A helical minibinder for a MADF domain-containing protein

A methionine, flanked by leucines and ringed by charged side chains, lay on a helical face of the target, a MADF domain-containing protein from Ditrysia. A 70-residue minibinder was modelled against this face. All structures and binding changes described here were computed, and none was observed in an experiment.

Target sequence: MAKEREAWTKTIDLIRELSYLWDKKHKEYFNRDMRQEAFKMLLQLFNEETGKNTTLADFKKKLENMRTTYGRELKKVNASKQTGSGSNDIYVPSVWYYRLFEFLEGTTEPCRPGTDTLDEVR

Starting binder sequence: NKKEKKMKKLKKISNKILKEIEKKMKLLRKQLKSASGEEKKEIKAALRIRARLYLIAKRIFPEKIKEILQ

Modelled complex:
Amino acid sequence: MAKEREAWTKTIDLIRELSYLWDKKHKEYFNRDMRQEAFKMLLQLFNEETGKNTTLADFKKKLENMRTTYGRELKKVNASKQTGSGSNDIYVPSVWYYRLFEFLEGTTEPCRPGTDTLDEVR
Amino acid sequence: NKKEKKMKKLKKISNKILKEIEKKMKLLRKQLKSASGEEKKEIKAALRIRARLYLIAKRIFPEKIKEILQ
């Protein structure tokens, strides 16, 4: 439990630095092979940190679920800023990894038809 | 010919990934020189995990090249 949470913390911190994994403005963002190799590296580290045998598919799926949850929680935070009666009414996400994904805030767009997700698994 | 093309592509990718990790570690080492207290501990932890990722990358890419050449 604590070891797995720590490993995810390290993984998400490393993803923040490997900006081609999430920043559409990076010239390698659309390089499928580079993204795949980076995720394989991160997976190897995660399995070594946790002692688990997580598959690449499950690893990417968990990350995608975390990002989706972050997006939903961010929307709640933003909505509470507009409708709250004061600063004490701001929604505070309870999910433990929320602050780890704050680097995505500038890349998370309002809900619009046809908007692609940033982390599609292939 | 296909094997050579695949090998060159993988080497190019591995070099880019390794250089990116090295660049961040250099920045962290510079920040470490002026850091104190809790900031210093955080920078050391960031360096440790990146060093491990670097060593993983240096191990797995040659292994993949061997697989291509078989």

The methionine, target Met41, met both helices of the binder. The first helix also ran past target Asp33, Met34 and Glu37, while the second covered target Leu14, Leu42 and Leu45. Each variant was made by editing the reference, the best binder up to that point, and was then compared with it.

1. Ile56Val shortened a residue on the binder's second helix that touched target Gln44, Leu45 and Glu48. With this edit, the binder was predicted to bind better, and the variant became the reference. Valine kept the contacts with Gln44 and Leu45 and gave up Glu48. The smaller branched side chain may have fitted more comfortably, although the contacts alone did not explain the gain.

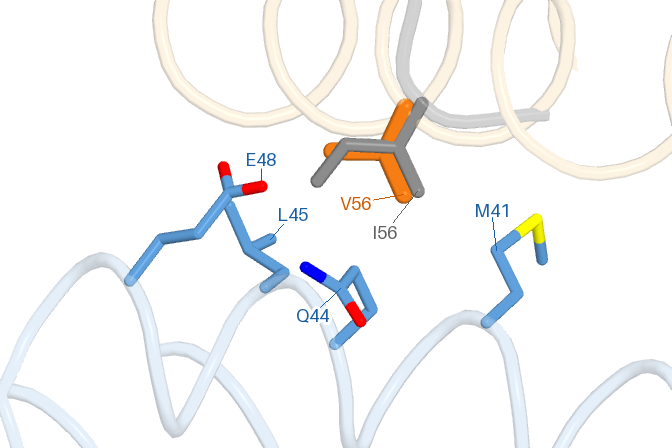
Ile56Val, with the old side chain in gray, the new one in orange, and target Met41, Gln44, Leu45 and Glu48 in blue. In every panel, a dashed line is a polar contact in that particular model; the discussion ignores those that don't recur across predictions.

2. Val56Leu lengthened the valine that now rested on target Gln44 and Leu45. The predicted change in binding was a decrease, and valine stayed. Leucine kept both neighbors and reached target Met41, as did binder Phe61, but binder Leu10 left target Glu37 and binder Ile21 left Met41. The longer side chain may have nudged the first helix out of place.

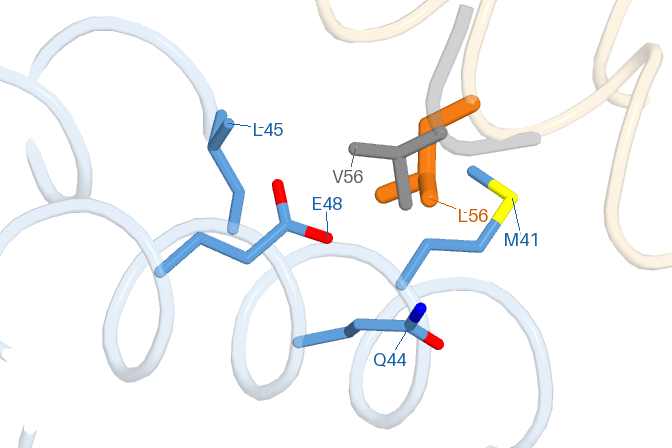
Val56Leu beside target Met41, Gln44, Leu45 and Glu48.

3. Val56Trp put an indole ring where valine met target Gln44 and Leu45. The edit was computed to be strongly unfavorable for binding and was discarded. The variant could not be placed reliably on the target, so its contacts were unknown. Tryptophan was plausibly too bulky for the space.

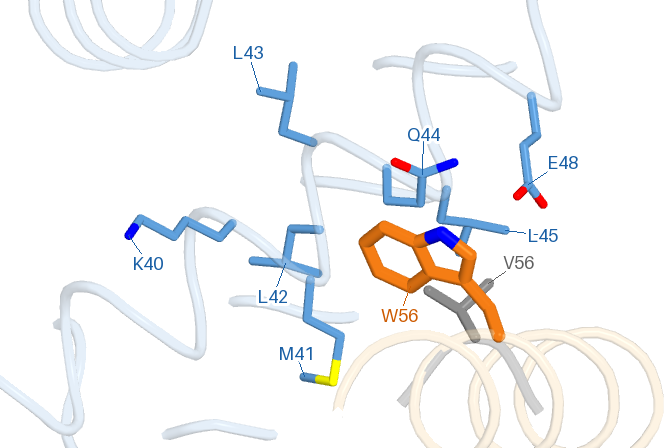
Val56Trp laid onto the reference pose, with target residues including Met41, Gln44, Leu45 and Glu48.

4. Val56Ala trimmed the same valine, which lay against target Gln44 and Leu45, to a methyl group. Predicted binding dropped sharply, and the reference stood. Again no dependable arrangement of the complex emerged. Alanine probably offered too little nonpolar surface, which suggested that this position had a lower size limit as well as an upper one.

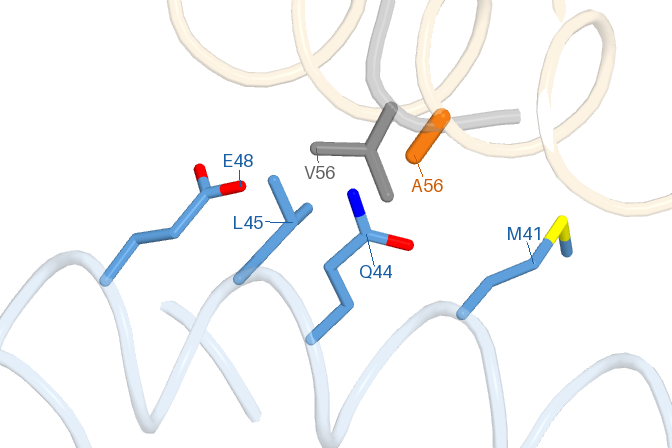
Val56Ala near target Met41, Gln44, Leu45 and Glu48.

5. Arg59Asn replaced a second-helix arginine that formed a salt bridge with target Glu48. After this edit, the binder was expected to bind far more loosely, so arginine remained. Asparagine found no lasting partner, binder Val56 shifted from target Leu45 to Met41, and binder Ala57 lost Met41. The short, neutral amide presumably could not replace a charge pair that steadied this part of the helix.

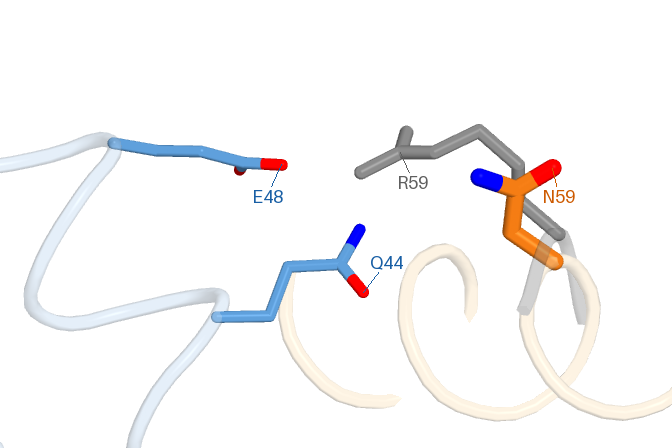
Arg59Asn with target Gln44 and Glu48.

6. Ile17Asn introduced an amide on the first helix, where isoleucine touched target Glu37, Ala38 and Met41. Relative to the reference, the variant was predicted to bind far worse, and it was set aside. Asparagine kept Met41 and hydrogen-bonded to target Tyr20, but lost Glu37 and Ala38, while binder Lys9 stopped packing against target Asp33. The hydrogen bond apparently did not repay the lost packing and the cost of drawing an amide out of water.

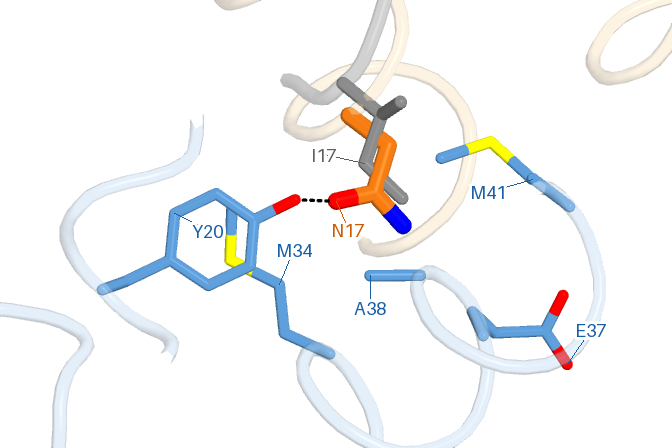
Ile17Asn among target Tyr20, Met34, Glu37, Ala38 and Met41.

7. Lys24Ile removed the charge from a first-helix residue that leaned on target Glu17 and formed a salt bridge with it. With this edit, the binder was predicted to bind about equally well, and the reference was unchanged. Isoleucine still touched Glu17, without the bridge. That charge pair may have been worth little, as is common where water competes for both partners.

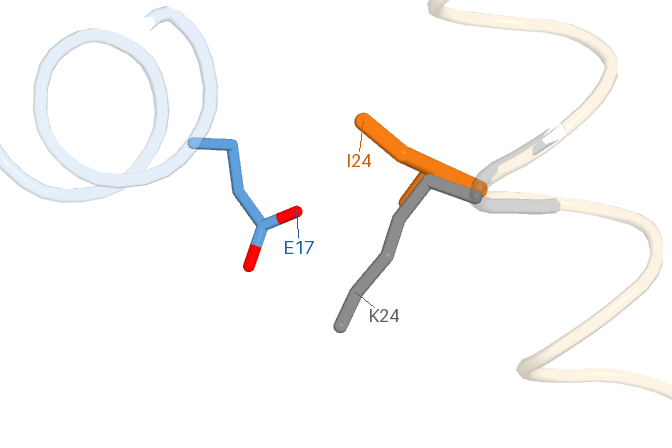
Lys24Ile beside target Glu17.

8. Leu10Gln exchanged a first-helix leucine, which lay against target Glu37, for a polar residue. The computed change in binding was a large decrease, and leucine was retained. Glutamine kept the contact and added a hydrogen bond to Glu37, but binder Phe61 lost that glutamate and binder Ile21 lost target Met41. The new bond seemed to come at the expense of packing on both helices.

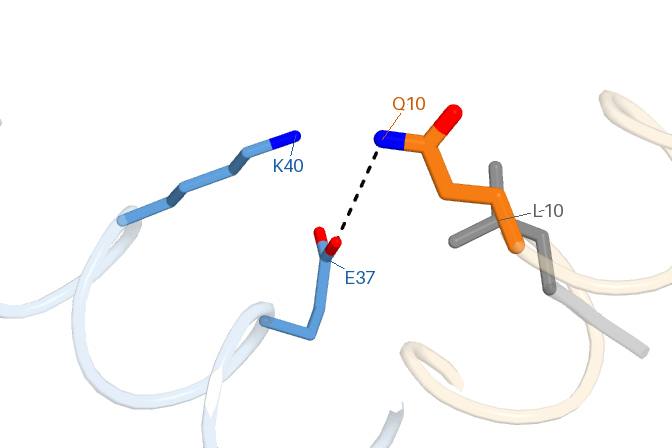
Leu10Gln with target Glu37 and Lys40.

9. Leu53Met altered a second-helix residue nestled among target Leu14, Met41, Leu42 and Leu45. The edit was modelled as unfavorable for binding and was not kept. Methionine held all of these except Leu42, and binder Val56 lost target Leu45. A branched leucine probably filled this hydrophobic patch better than a flexible, unbranched chain.

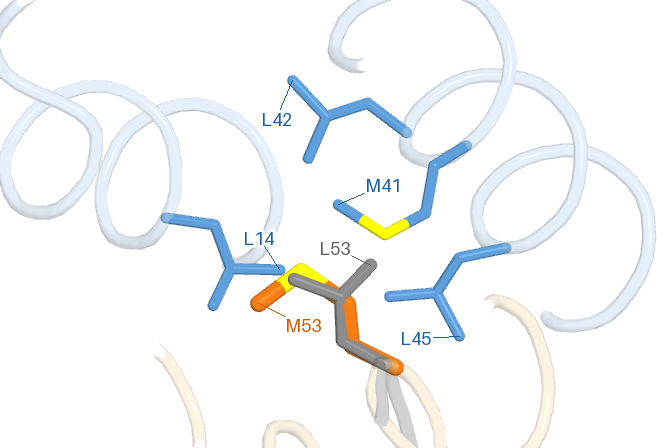
Leu53Met among target Leu14, Met41, Leu42 and Leu45.

10. Ile21Thr and Val56Leu were made together, replacing a first-helix isoleucine that touched target Met41 and the valine on target Gln44 and Leu45. Predicted binding fell steeply, and neither edit was carried forward. Threonine made no stable contact, leucine traded Gln44 for Met41, and binder Ile49 moved from target Lys10 and Leu45 toward Asp13. Val56Leu alone had cost less, so losing the nonpolar side chain at position 21 likely added to the damage.

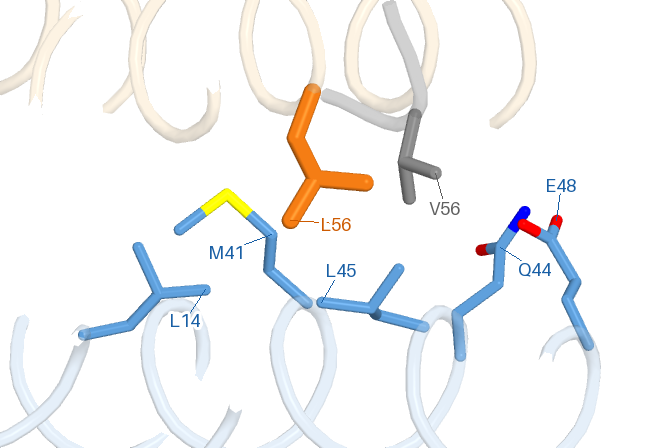
Val56Leu with target Leu14, Met41, Gln44, Leu45 and Glu48.

11. Val56Ser placed a hydroxyl group where valine contacted target Gln44 and Leu45. After the edit, the binder was expected to hold the target much more loosely, and valine stayed. Serine hydrogen-bonded to Gln44 but left Leu45, and binder Ile17, Ile21 and Ile49 also lost some packing. Like alanine, serine was probably too small to cover the target leucine.

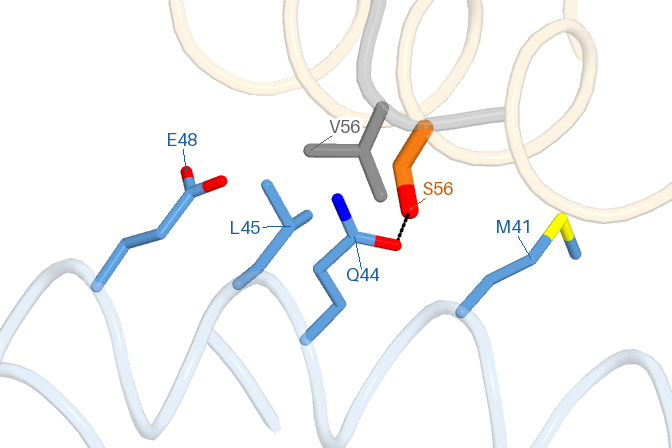
Val56Ser beside target Met41, Gln44, Leu45 and Glu48.

12. Glu20Ala cut back a first-helix glutamate that only grazed target Leu18 and Tyr20. Compared with the reference, the variant was predicted to bind far worse, and glutamate was kept. Alanine had no persistent contact, and binder Val56 lost target Leu45. These modest changes did not explain so large an effect.

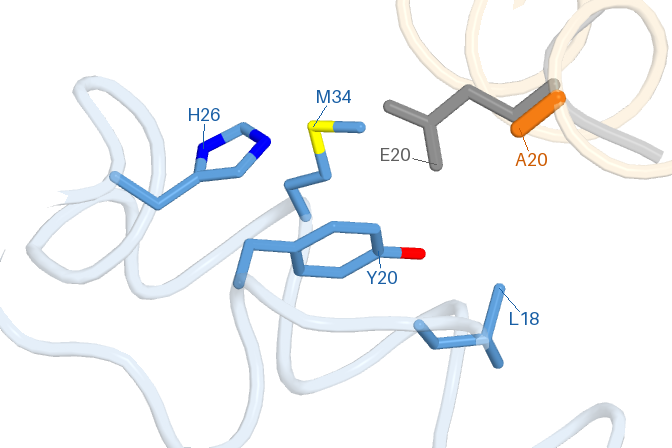
Glu20Ala near target Leu18, Tyr20, His26 and Met34.

13. Lys24Arg and Ile49Leu were combined. The lysine had paired with target Glu17, and the second-helix isoleucine had touched target Lys10, Leu14 and Leu45. With both edits, the binder was predicted to bind better, and this variant became the reference. Arginine preserved the packing and salt bridge with Glu17, leucine kept Lys10 and Leu14 but not Leu45, and binder Leu53 lost target Leu42. The contacts offered no clear reason for the gain, and neither edit could be credited alone.

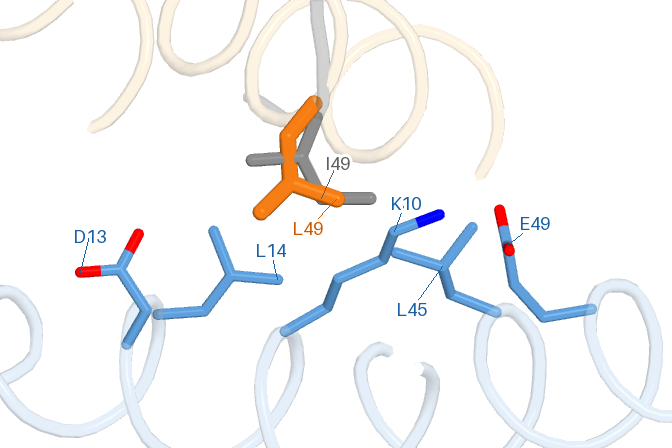
Ile49Leu with target Lys10, Asp13, Leu14, Leu45 and Glu49.

14. Ile17Asn was made on the new reference, where isoleucine still touched target Glu37, Ala38 and Met41. The predicted change in binding was a decrease, and isoleucine remained. Asparagine hydrogen-bonded to target Tyr20 and the backbone of target Met34, and lay against Met34 and Met41. In both backgrounds, then, polar bonds appeared to be a poor exchange for isoleucine's nonpolar bulk.

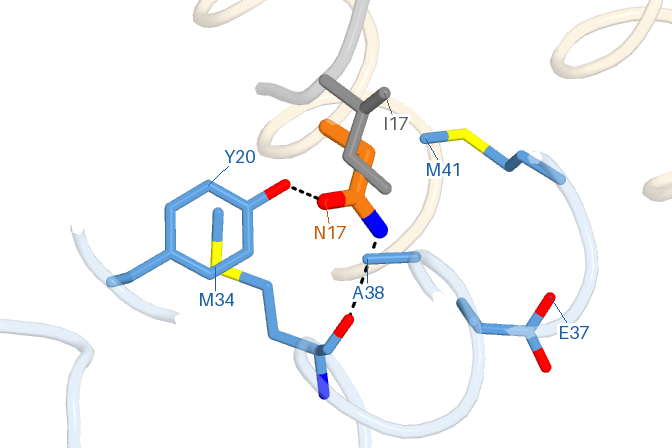
Ile17Asn beside target Tyr20, Met34, Glu37, Ala38 and Met41.

15. Lys9Glu and Leu49Met together replaced a first-helix lysine salt-bridged to target Asp33 and the leucine on target Lys10 and Leu14. The pair was computed to be highly unfavorable for binding and was discarded. Glutamate found no steady partner, methionine kept only Lys10, and binder Val56 lost target Leu45. Repulsion from Asp33 and poorer cover of Leu14 were both plausible causes, but their shares could not be separated.

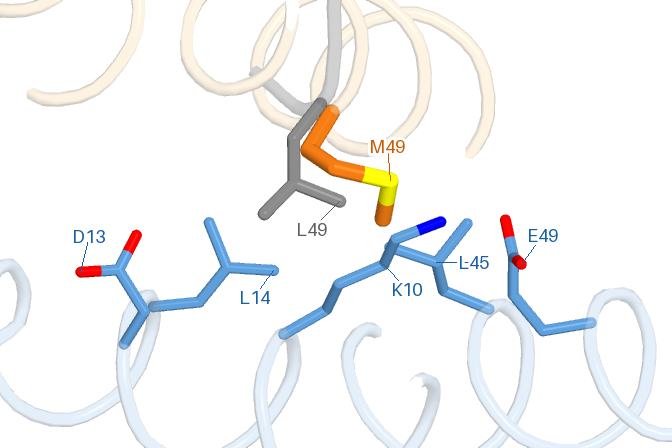
Leu49Met near target Lys10, Asp13, Leu14, Leu45 and Glu49.

16. Arg50Gln neutralized a second-helix arginine that formed salt bridges with target Asp13 and Glu17, touched target Leu14 and lay close to target Arg16. Predicted binding rose, and the variant became the reference. Glutamine only brushed Leu14 and Glu17, and binder Leu53 lost target Leu45. However, binder Ile17 gained target Met34, while binder Glu20 settled against target Tyr20 and hydrogen-bonded to target His26. Relief of the repulsion from Arg16, with a better-seated first helix, may have outweighed the lost bridges.

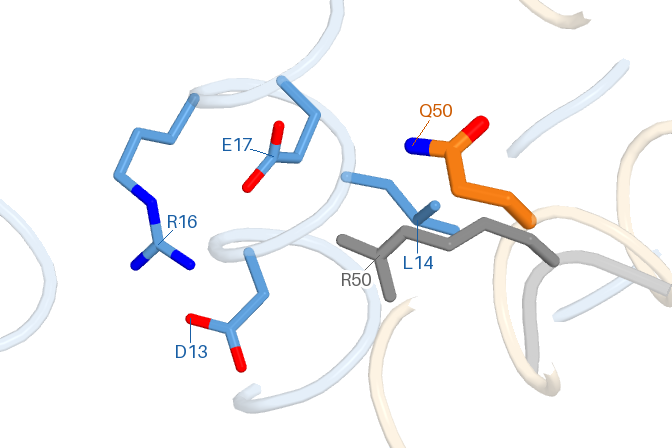
Arg50Gln with target Asp13, Leu14, Arg16 and Glu17.

The best design overall carried Lys24Arg, Ile49Leu, Arg50Gln and Ile56Val. It was predicted to bind far better than the starting binder, and its interface was modelled with confidence.

Final binder sequence: NKKEKKMKKLKKISNKILKEIEKRMKLLRKQLKSASGEEKKEIKAALRLQARLYLVAKRIFPEKIKEILQ

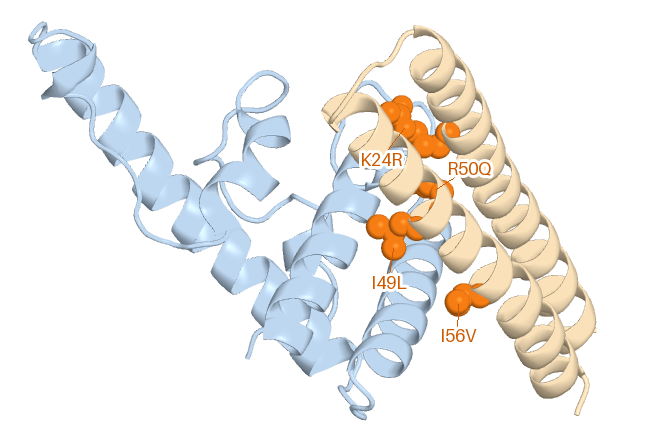
The whole final complex, with the target in pale blue, the binder in pale orange and the side chains that differ from the start as orange spheres.

For this target, the predictions favored a closely fitted nonpolar center. Binder Ile17, Ile21, Leu53, Ala57 and Ile60 surrounded target Met41, and binder Leu49 and Leu53 covered target Leu14. Binder Leu10, Ile13 and Phe61 extended the packing over target Glu37. Position 56, facing target Gln44 and Leu45, did best with valine: isoleucine and leucine were worse, and tryptophan, alanine and serine far worse. Position 53 preferred leucine to methionine.

At the rim, the favored design set binder Lys9, Lys16, Arg24, Arg52, Arg59 and Lys64 against target Asp33, Glu28, Glu17, Glu49, Glu48 and Glu37, respectively. Charges differed in value, however. The predictions strongly favored keeping binder Arg59 and Glu20, tolerated an uncharged isoleucine at position 24, and preferred neutral glutamine at position 50, where arginine had lain near target Arg16. They weighed against changing the size of a well-fitted hydrophobic side chain, and against trading nonpolar packing at binder positions 10, 17 or 56 for a hydrogen bond.